Biochemist: The target is a bacterial hydrogenase iron-sulfur subunit.

Target sequence: MRLSEMNSNIHVIILACRQALPEPAGILEPLTRVGFTARLIPEPCSSKVESHQLLRILASEADLLWVVGCPANACQLVEGSRRMAKRVHYTQDYLKEIGLEAERLGLAFISAGSPGEVEATLQEIEKRARDLGPNPARARNLRAKESL

Starting minibinder: MSIDFRLKYSIALLFMEEFREFADEDFPDDPDARKEIEELIDEIFEAVKKALELNDLEEMEAIADFAEEKWEAFEARRDRLRAEAN

Computed backbone of the complex, before any changes:
Amino acid sequence: MRLSEMNSNIHVIILACRQALPEPAGILEPLTRVGFTARLIPEPCSSKVESHQLLRILASEADLLWVVGCPANACQLVEGSRRMAKRVHYTQDYLKEIGLEAERLGLAFISAGSPGEVEATLQEIEKRARDLGPNPARARNLRAKESL
Amino acid sequence: MSIDFRLKYSIALLFMEEFREFADEDFPDDPDARKEIEELIDEIFEAVKKALELNDLEEMEAIADFAEEKWEAFEARRDRLRAEAN
């Protein structure tokens, strides 16, 4: 059995501002190559990342969710990266309230698709996928009549 | 409690945190807006406590929906004020 077969049925969602990841294929193609089902949700601005959005995604759609923004010193909207980081931390605190591991939610700061930073993010995603496995909340919500 | 109940509860609490951040970052020098936001947070918190005591999913869902509606209204107000300032 290959590592790609071990990754089958793991859904990874990347929520990313365009400035951090101008070319979505740079992260999505490597994820798909190792066997993940990967999707990117674009955010035009890091300040639009909202904690309830992150929680709903992890409760229904994703096994892992990575929030990707620009580093604070590179963000054209000065407050955006700081607000993004705060909201990720709030959401991690509340994942336990719904019975999910905080580690399913990740945070990365990437400067315009920097290959080294993308690679570091991919390695962390793959490690957490091995450690955590599929999200039971996602399987349950595929059967629910109503999305969260 | 069910996962659906815990989700709606957690969403309501997250909106309360986002409202506090909103008051501090988007209305720092507007005491009327800050008071309005603090009263809203208190209203949501009291409603959440009652829904928890009763284990009432429908009420908790209504609270989460109410909080989201108010959030959207404050976002629109912030965006309008930013446009007028420039």
């Amino acid at each position: 059995m290959r590592l790609s077969e071990m990754n089958s049925n793991i859904h990874v969602i990347i929520l990313a501002c365009r400035q951090a990841l101008p070319e979505p294929a740079g992260i999505l193609e490597p994820l798909t190559r190792v066997g993940f089902t990967a999707r990117l949700i674009p955010e035009p601005c890091s300040s639009k990342v909202e904690s309830h959005q992150l929680l709903r995604i992890l409760a229904s759609e994703a096994d892992l969710l990575w929030v990707v923004g620009c580093p604070a010193n590179a963000c054209q909207l000065v407050e955006g990266s700081r607000r993004m980081a705060k909201r990720v931390h709030y959401t991690q605190d509340y994942l336990k309230e719904i019975g999910l591991e905080a580690e399913r939610l990740g945070l990365a700061f990437i400067s315009a698709g920097s290959p080294g930073e993308v690679e570091a993010t991919l390695q962390e995603i793959e490690k957490r996928a091995r450690d955590l496995g599929p999200n039971p909340a996602r399987a349950r919500n595929l059967r629910a009549k109503e999305s969260l | 409690m069910s996962i659906d109940f815990r989700l709606k509860y957690s969403i309501a609490l997250l909106f309360m945190e986002e409202f506090r951040e909103f008051a501090d970052e988007d209305f720092p020098d507007d005491p009327d807006a800050r008071k309005e936001i603090e009263e809203l947070i208190d209203e949501i918190f009291e409603a959440v406590k009652k829904a928890l005591e009763l284990n009432d999913l429908e009420e908790m869902e209504a609270i989460a929906d109410f909080a989201e509606e108010k959030w959207e209204a404050f976002e629109a107000r912030r965006d309008r004020l930013r446009a007028e300032a420039n």

Structural biologist: Every structure and binding effect we discuss is computed rather than measured.

Biochemist: In which direction does F15Y+E17A push binding?

Structural biologist: Downward, the predictions say. Both substitutions sit in binder helix 1, adding a hydroxyl and removing a negative charge. Neither design can be placed reliably on the target, so contacts offer no explanation. The starting design remains the parent, the one we build on.

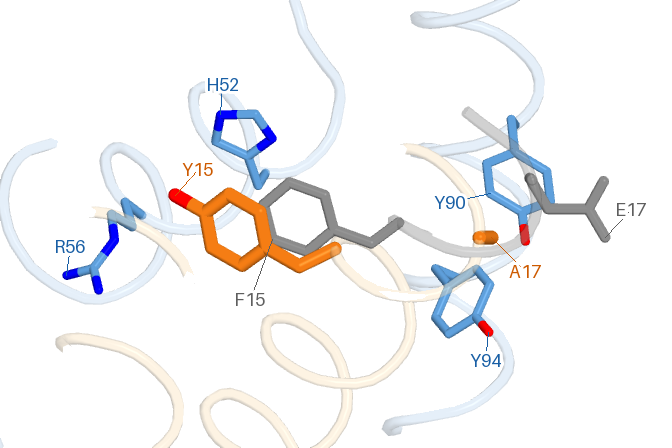
F15Y+E17A near target His52, Arg56, Tyr90 and Tyr94, with old side chains gray, new ones orange and target residues blue. These views use one predicted model apiece and draw its polar contacts as dashes; some don't hold up in repeat predictions, and the text doesn't count them.

Biochemist: Up, down or flat after L14Y+E17R?

Structural biologist: Predicted binding goes down. Helix 1 gains an aromatic ring and a reversed charge, but how it meets the target stays uncertain.

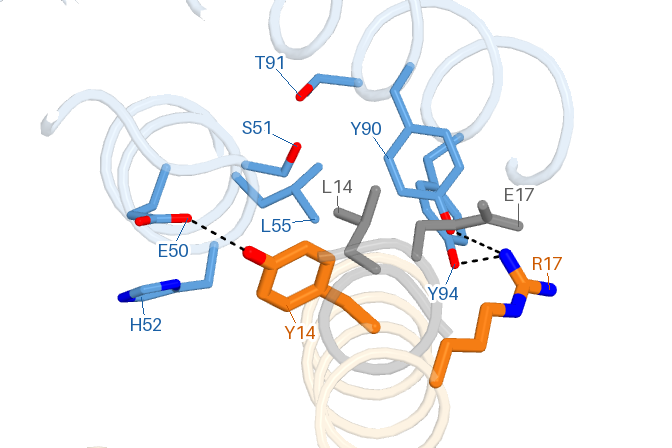
L14Y+E17R with target Glu50, His52, Leu55, Tyr90 and Tyr94.

Biochemist: How would you tag L7K: better, worse or tie?

Structural biologist: Worse, as modelled. A hydrophobic side chain in helix 1 becomes charged, though there is no dependable structure to interpret.

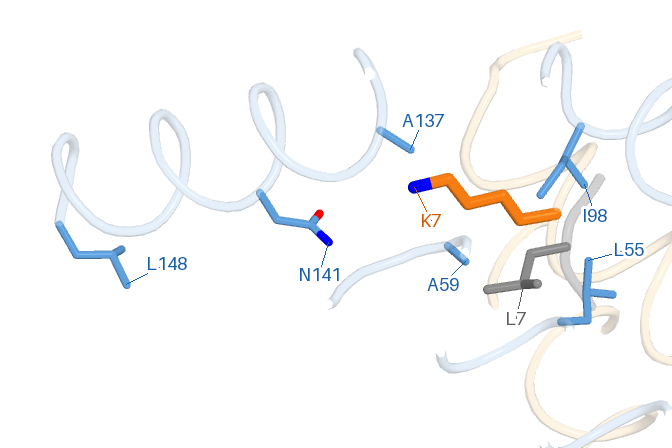
L7K with target Leu55, Ala59 and Ile98.

Biochemist: I'm considering ordering E21R. Does it bind better or worse than the parent?

Structural biologist: Neither; predicted binding is about the same. This charge reversal in helix 1 leaves the docking unresolved, and the parent stays.

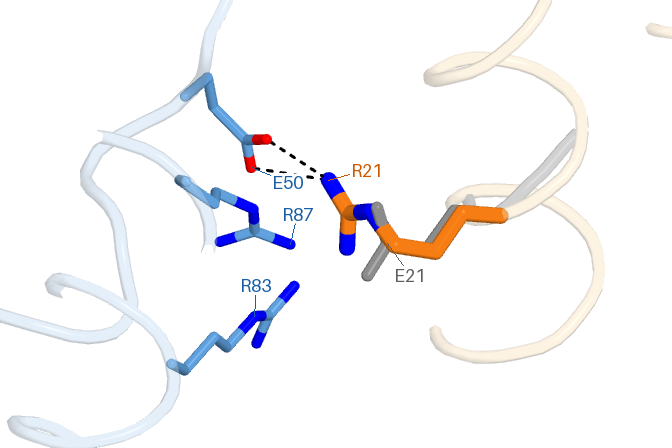
E21R with target Glu50, Arg83 and Arg87, the parent overlaid on the variant's pose.

Biochemist: Which way does I3V+E17M move binding?

Structural biologist: Downward in the predictions. Helix 1 loses a methyl group and a charge, again without a trustworthy placement. Binder Glu17 never changes alone, so I can't pin these losses on it.

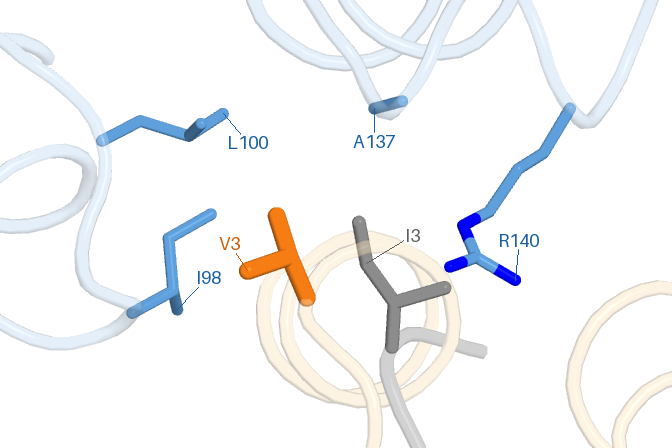
I3V with target Ile98, Leu100, Ala137 and Arg140.

Biochemist: And L13I+F22W: up, down or flat?

Structural biologist: Down, as computed. One helix 1 side chain branches differently and another gains a larger ring, but the complex is too uncertain to say why that hurts.

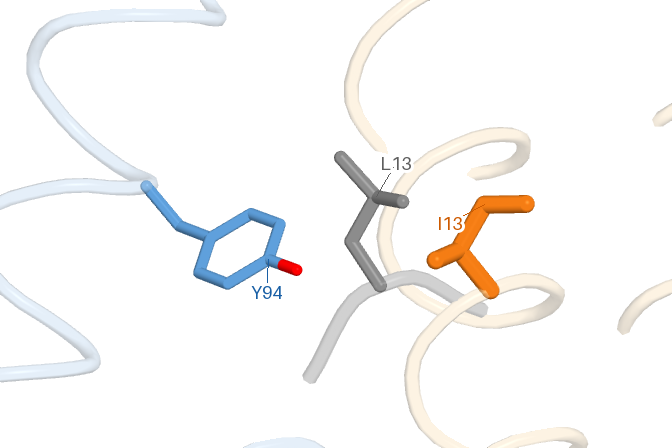
L13I beside target Tyr94.

Biochemist: Better, worse or tie for F15A?

Structural biologist: Far better in predicted binding, so it becomes the parent. The binder now docks convincingly, with Ala15 of helix 1 against target His52. I infer that phenylalanine is too bulky here, whereas a methyl group lets the helix lie close.

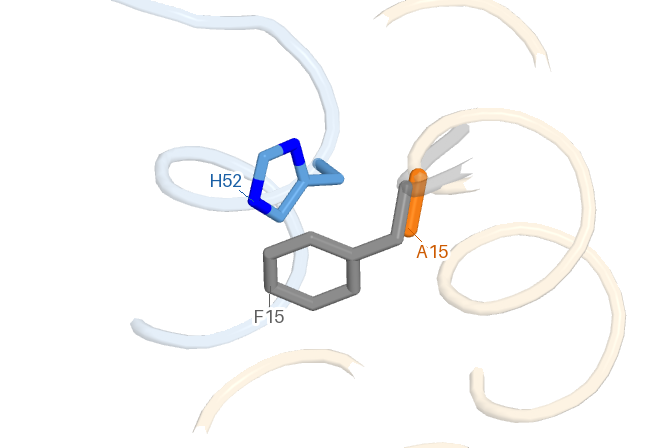
F15A beside target His52, the earlier binder overlaid on the variant's pose.

Biochemist: If I order I11V, should I expect better or worse binding than this parent's?

Structural biologist: Expect much worse. Binder Ile11, in helix 1, rests against target Leu55 and Arg56, and with valine the docking becomes uncertain. The shorter side chain may supply too little packing in this particular parent, which we keep.

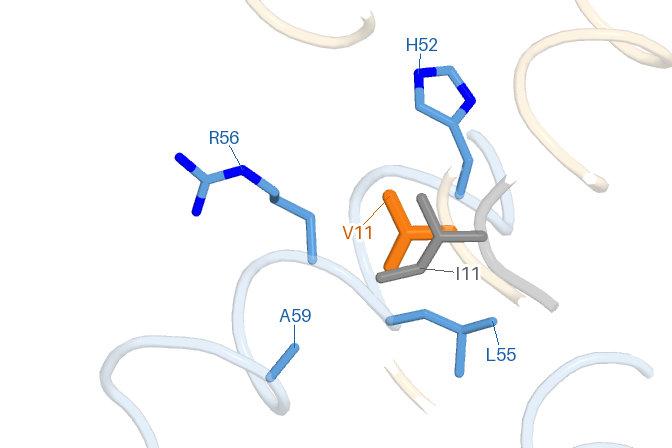
I11V with target His52, Leu55, Arg56 and Ala59.

Biochemist: Where does K8R+E25D push binding?

Structural biologist: Upward, by prediction, and both helix 1 substitutions carry forward. Binder Lys8 only grazes target Ala59, whereas Arg8 hydrogen-bonds to the target backbone at Ala59 and Ala137. Binder Glu25 brushes target Arg83, and Asp25 has no lasting partner.

Elsewhere, binder Asp4 loses its packing and salt bridge with target Arg140, and binder Glu17 its hydrogen bond to target Tyr90. Arginine's broad guanidinium group can bridge backbone carbonyls, which plausibly outweighs those losses, but this round doesn't isolate it.

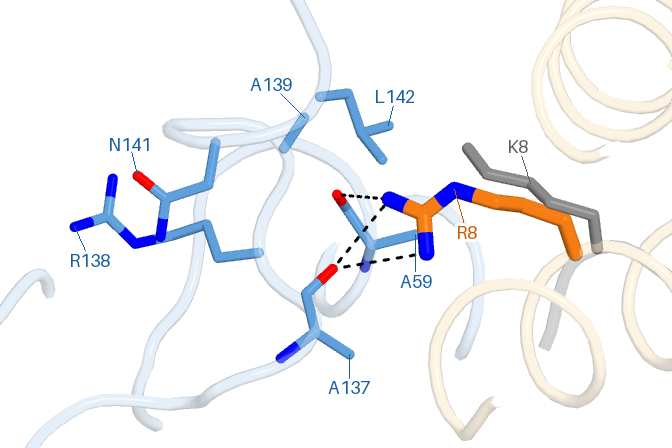
K8R with target Ala59, Ala137, Arg138 and Ala139.

Biochemist: Is binding up, down or flat with A15H+E18Q?

Structural biologist: Sharply down in the predictions. In the parent's helix 1, Ala15 touches target His52, while binder Glu18 hydrogen-bonds to the backbone and side chains of target Ser51 and His52. The variant has no reliable placement. Histidine may crowd the site, and glutamine may accept those bonds less well than a carboxylate; either could be responsible.

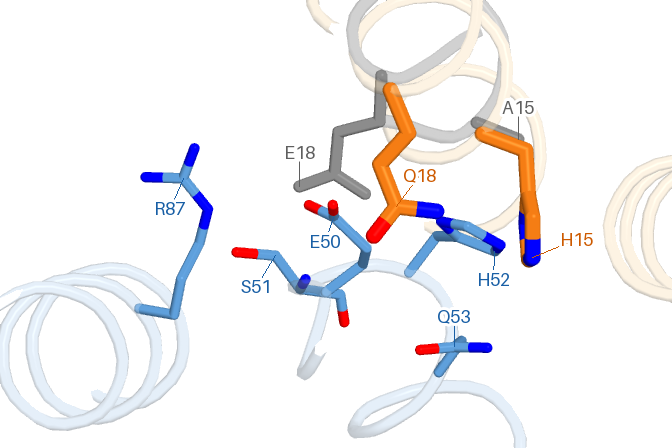
A15H+E18Q with target Glu50, Ser51 and His52, the variant overlaid on the parent's pose.

Biochemist: Which tag fits E68L+E75Q: better, worse or tie?

Structural biologist: Worse, by a large computed margin. In binder helix 3, Leu68 lies against target Arg56 as Glu68 does, and position 75 shifts its glancing contact from target Gln53 to Lys48. Packing also disappears between binder Ser10 and target Ile98, and between binder Leu14 and target Tyr90. Removing acids near a positive patch may unsettle the fit.

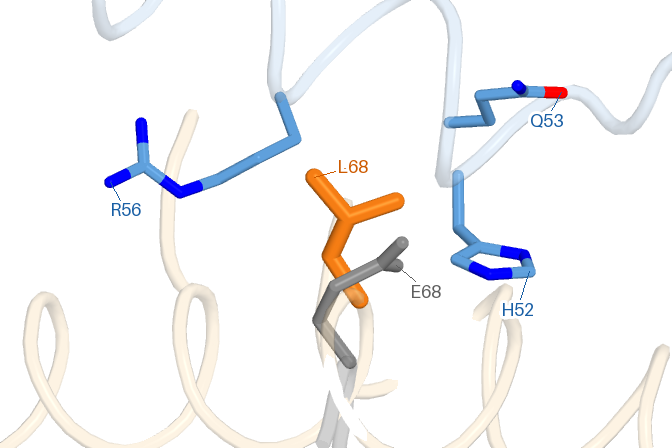
E68L with target His52, Gln53 and Arg56.

Biochemist: Is R6A+L7V worth ordering over the parent?

Structural biologist: No; predicted binding drops steeply. In helix 1, binder Arg6 leans on target Ile98 and hydrogen-bonds to its backbone, while binder Leu7 nestles among target Leu55, Ala59 and Ile98. Shortening both probably loosens the hold on this hydrophobic patch, and the docking is no longer clear.

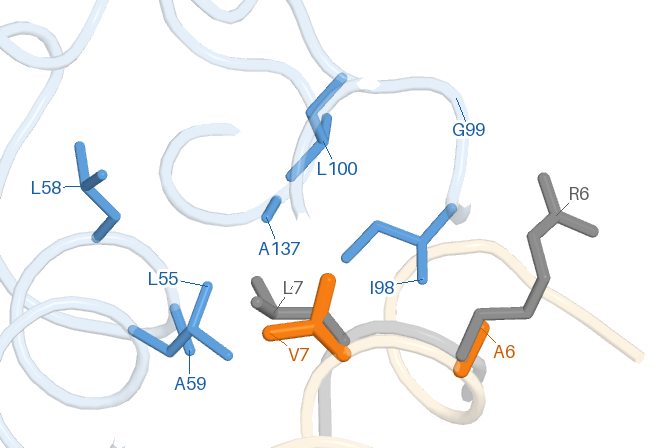
R6A+L7V with target Leu55, Ala59, Ile98 and Leu100.

Biochemist: In which direction does L7V+R78G take binding?

Structural biologist: Far downward, as modelled, with no convincing complex. Removing binder Arg78 should ease repulsion from target Lys48, but glycine may destabilize helix 3. Valine may also fall short of the patch that binder Leu7 reaches.

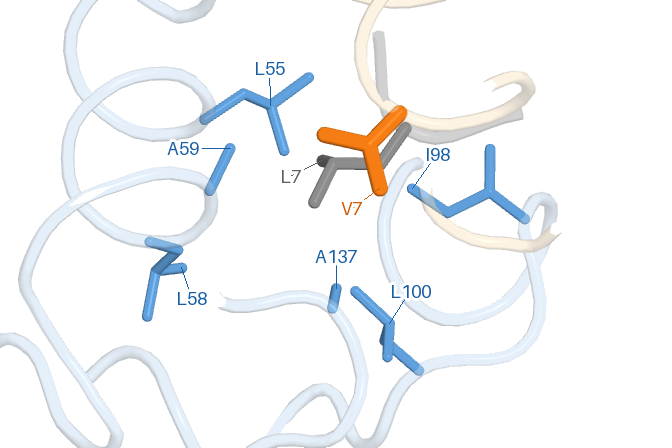
L7V with target Leu55, Leu58, Ala59 and Ile98.

Biochemist: S10A+L13I: up, down or flat?

Structural biologist: Predicted binding is far down. Binder Ser10, in helix 1, touches target Tyr94 and Ile98; alanine keeps only Tyr94. Binder Leu13 has no persistent contact, and isoleucine merely skims that tyrosine. Losing the Ile98 contact may matter, but these small changes don't explain so large a drop.

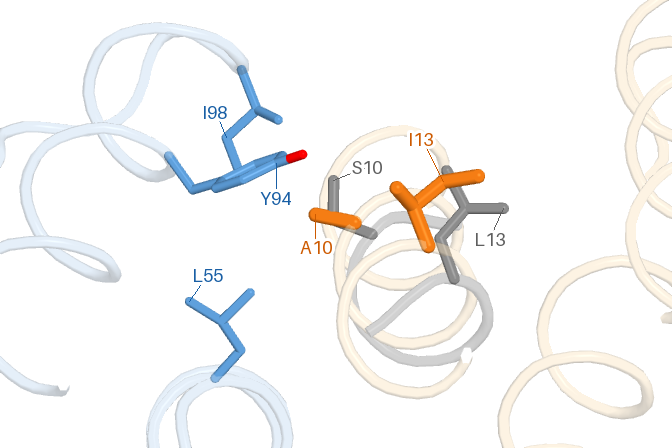
S10A+L13I with target Leu55, Tyr94 and Ile98.

Biochemist: Tag I11V+E21K for me: better, worse or tie?

Structural biologist: Better, the predictions say, making it the new parent. Binder Val11 keeps isoleucine's packing against target Leu55 and Arg56. Further along helix 1, binder Glu21 forms a salt bridge with target Arg87 but sits near the like-charged target Glu50; lysine engages neither steadily. Binder Ile3 gains contact with target Gly99, while binder Glu18 loses its bond to the target Ser51 side chain, and binder Asp26 its salt bridge to target Lys48.

Relieving repulsion may help. Since I11V alone does badly in an earlier parent, its effect seems to depend on the surrounding sequence, or else E21K compensates.

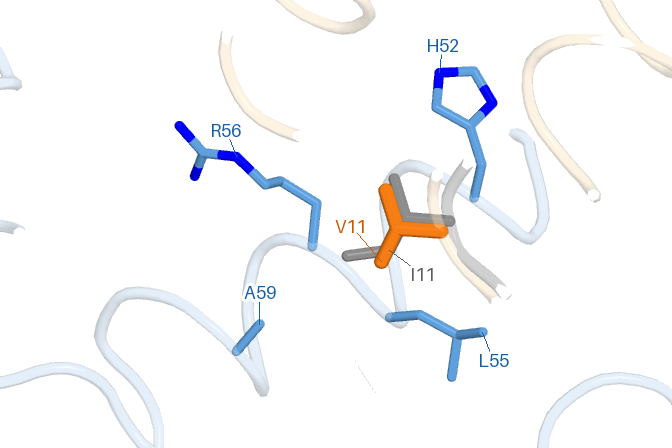
I11V with target His52, Leu55, Arg56 and Ala59.

Biochemist: Suppose I order I3E+L7V. Better or worse than the parent?

Structural biologist: Far worse, by prediction. Binder Ile3 lies against target Gly99 and Leu100, and binder Leu7 against target Leu55, Ala59, Ile98 and Leu100. The variant can't be placed with confidence. A charge and a shorter side chain probably suit this greasy surface poorly. Every round with L7V fares badly, though it never appears alone.

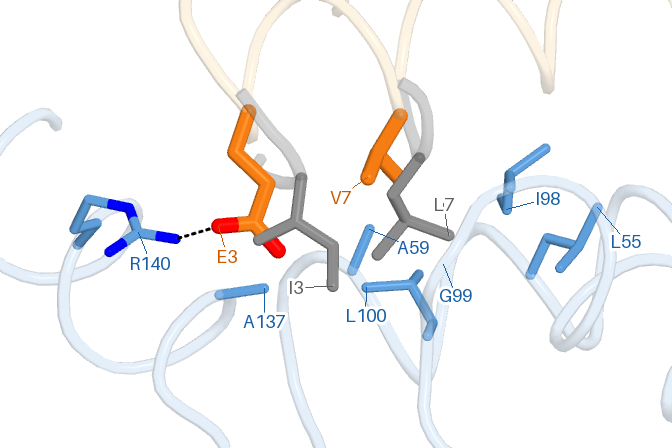
I3E+L7V with target Leu55, Ile98, Gly99 and Leu100.

Biochemist: Which way does S10V push binding?

Structural biologist: Nowhere; computed binding stays about level, so the parent stands. Valine keeps serine's contacts with target Tyr94 and Ile98 and adds Leu55, while binder Trp71 gains target Gln53. However, binder Leu14 loses target Leu55, and binder Glu61 and Asp65 lose their salt bridges to target Arg143. The changes appear to cancel.

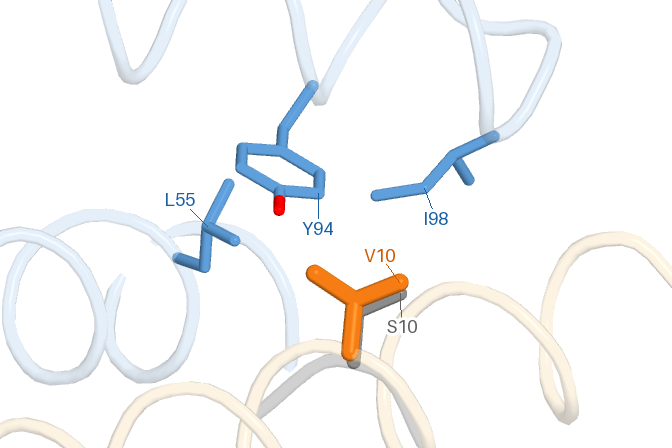
S10V with target Leu55, Tyr94 and Ile98.

Biochemist: Up, down or flat for R8A+E68D?

Structural biologist: Steeply down, as predicted. Alanine gives up binder Arg8's hydrogen bonds to the target backbone at Ala59 and Ala137. Binder Glu68 packs and pairs with target Arg56, whereas the shorter aspartate only brushes target His52 and Gln53. The contacts with target Gly99 and Arg143 also go, and a new salt bridge from binder Asp79 to target Lys48 apparently can't compensate.

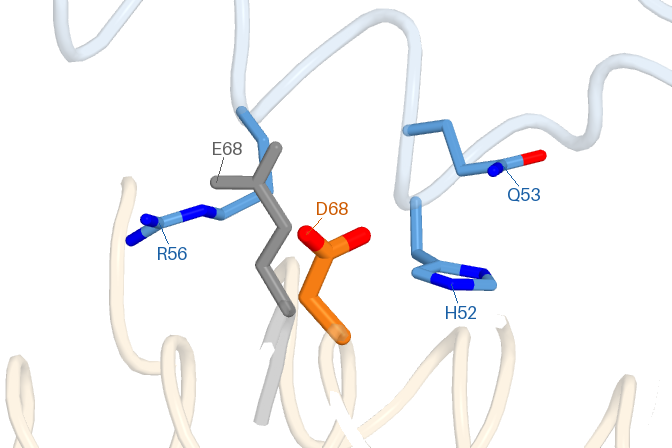
E68D with target His52, Gln53 and Arg56.

Biochemist: Better, worse or tie with K21R+E68D?

Structural biologist: A predicted tie, so the parent stays. Unlike lysine, binder Arg21 forms a salt bridge with target Glu50, though near the positive target Arg87. Binder Asp68 touches target Arg56 without the salt bridge, the bridges to target Arg143 vanish, and binder Leu7 gains target Ala137. That E68D is tolerated here points to R8A as the previous round's main problem, unless Arg21 masks a cost.

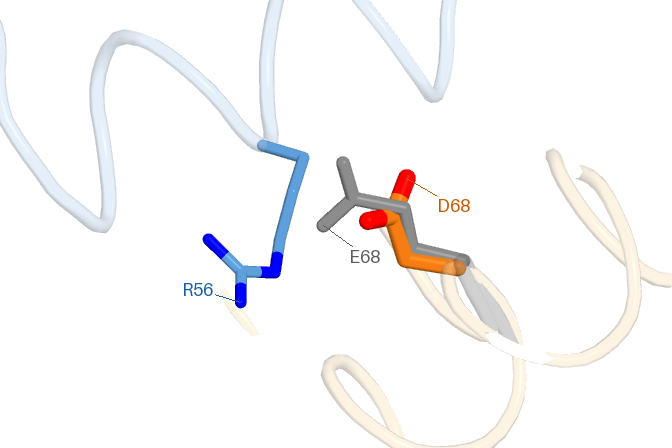
E68D beside target Arg56.

Biochemist: Which design comes out best overall?

Structural biologist: The one carrying K8R+I11V+F15A+E21K+E25D. It is predicted to bind far better than the starting design, with a confidently modelled interface.

Final sequence: MSIDFRLRYSVALLAMEEFRKFADDDFPDDPDARKEIEELIDEIFEAVKKALELNDLEEMEAIADFAEEKWEAFEARRDRLRAEAN

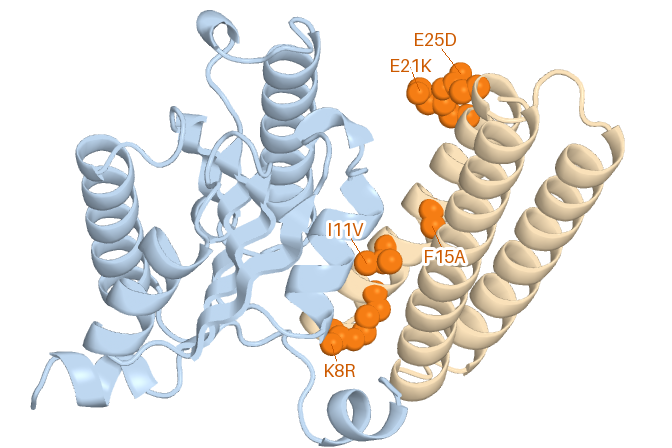
The final complex, with the target pale blue, the binder pale orange and the side chains that differ from the start as orange spheres.

Biochemist: What does this target want from a binder?

Structural biologist: The predictions favor a largely hydrophobic stripe along binder helix 1, where Ile3, Leu7, Val11 and Leu14 cover target Leu55, Ala59, Tyr90, Tyr94, Ile98 and Leu100. Binder position 10 accepts serine or valine. The clearest preference is for a small residue, alanine, at binder position 15, opposite target His52.

Around that stripe, they favor long polar side chains that reach the target backbone: binder Arg6 to target Ile98, binder Arg8 to target Ala59 and Ala137, and binder Glu18 to target Ser51 and His52. On helix 3, binder Glu61, Asp65 and Glu68 offer negative charge to target Arg56 and Arg143, although some of those salt bridges can go at little net cost. Binder Trp71 rests against target Glu50 and His52.

They disfavor bulk at binder position 15 and a shortened or charged position 7. Variants that truncate binder Arg6 or Arg8, put an acid at position 3, or neutralize binder Glu18 or Glu68 also do poorly, though those warnings come from paired substitutions. Valine at binder position 11 needs judging afresh in each sequence.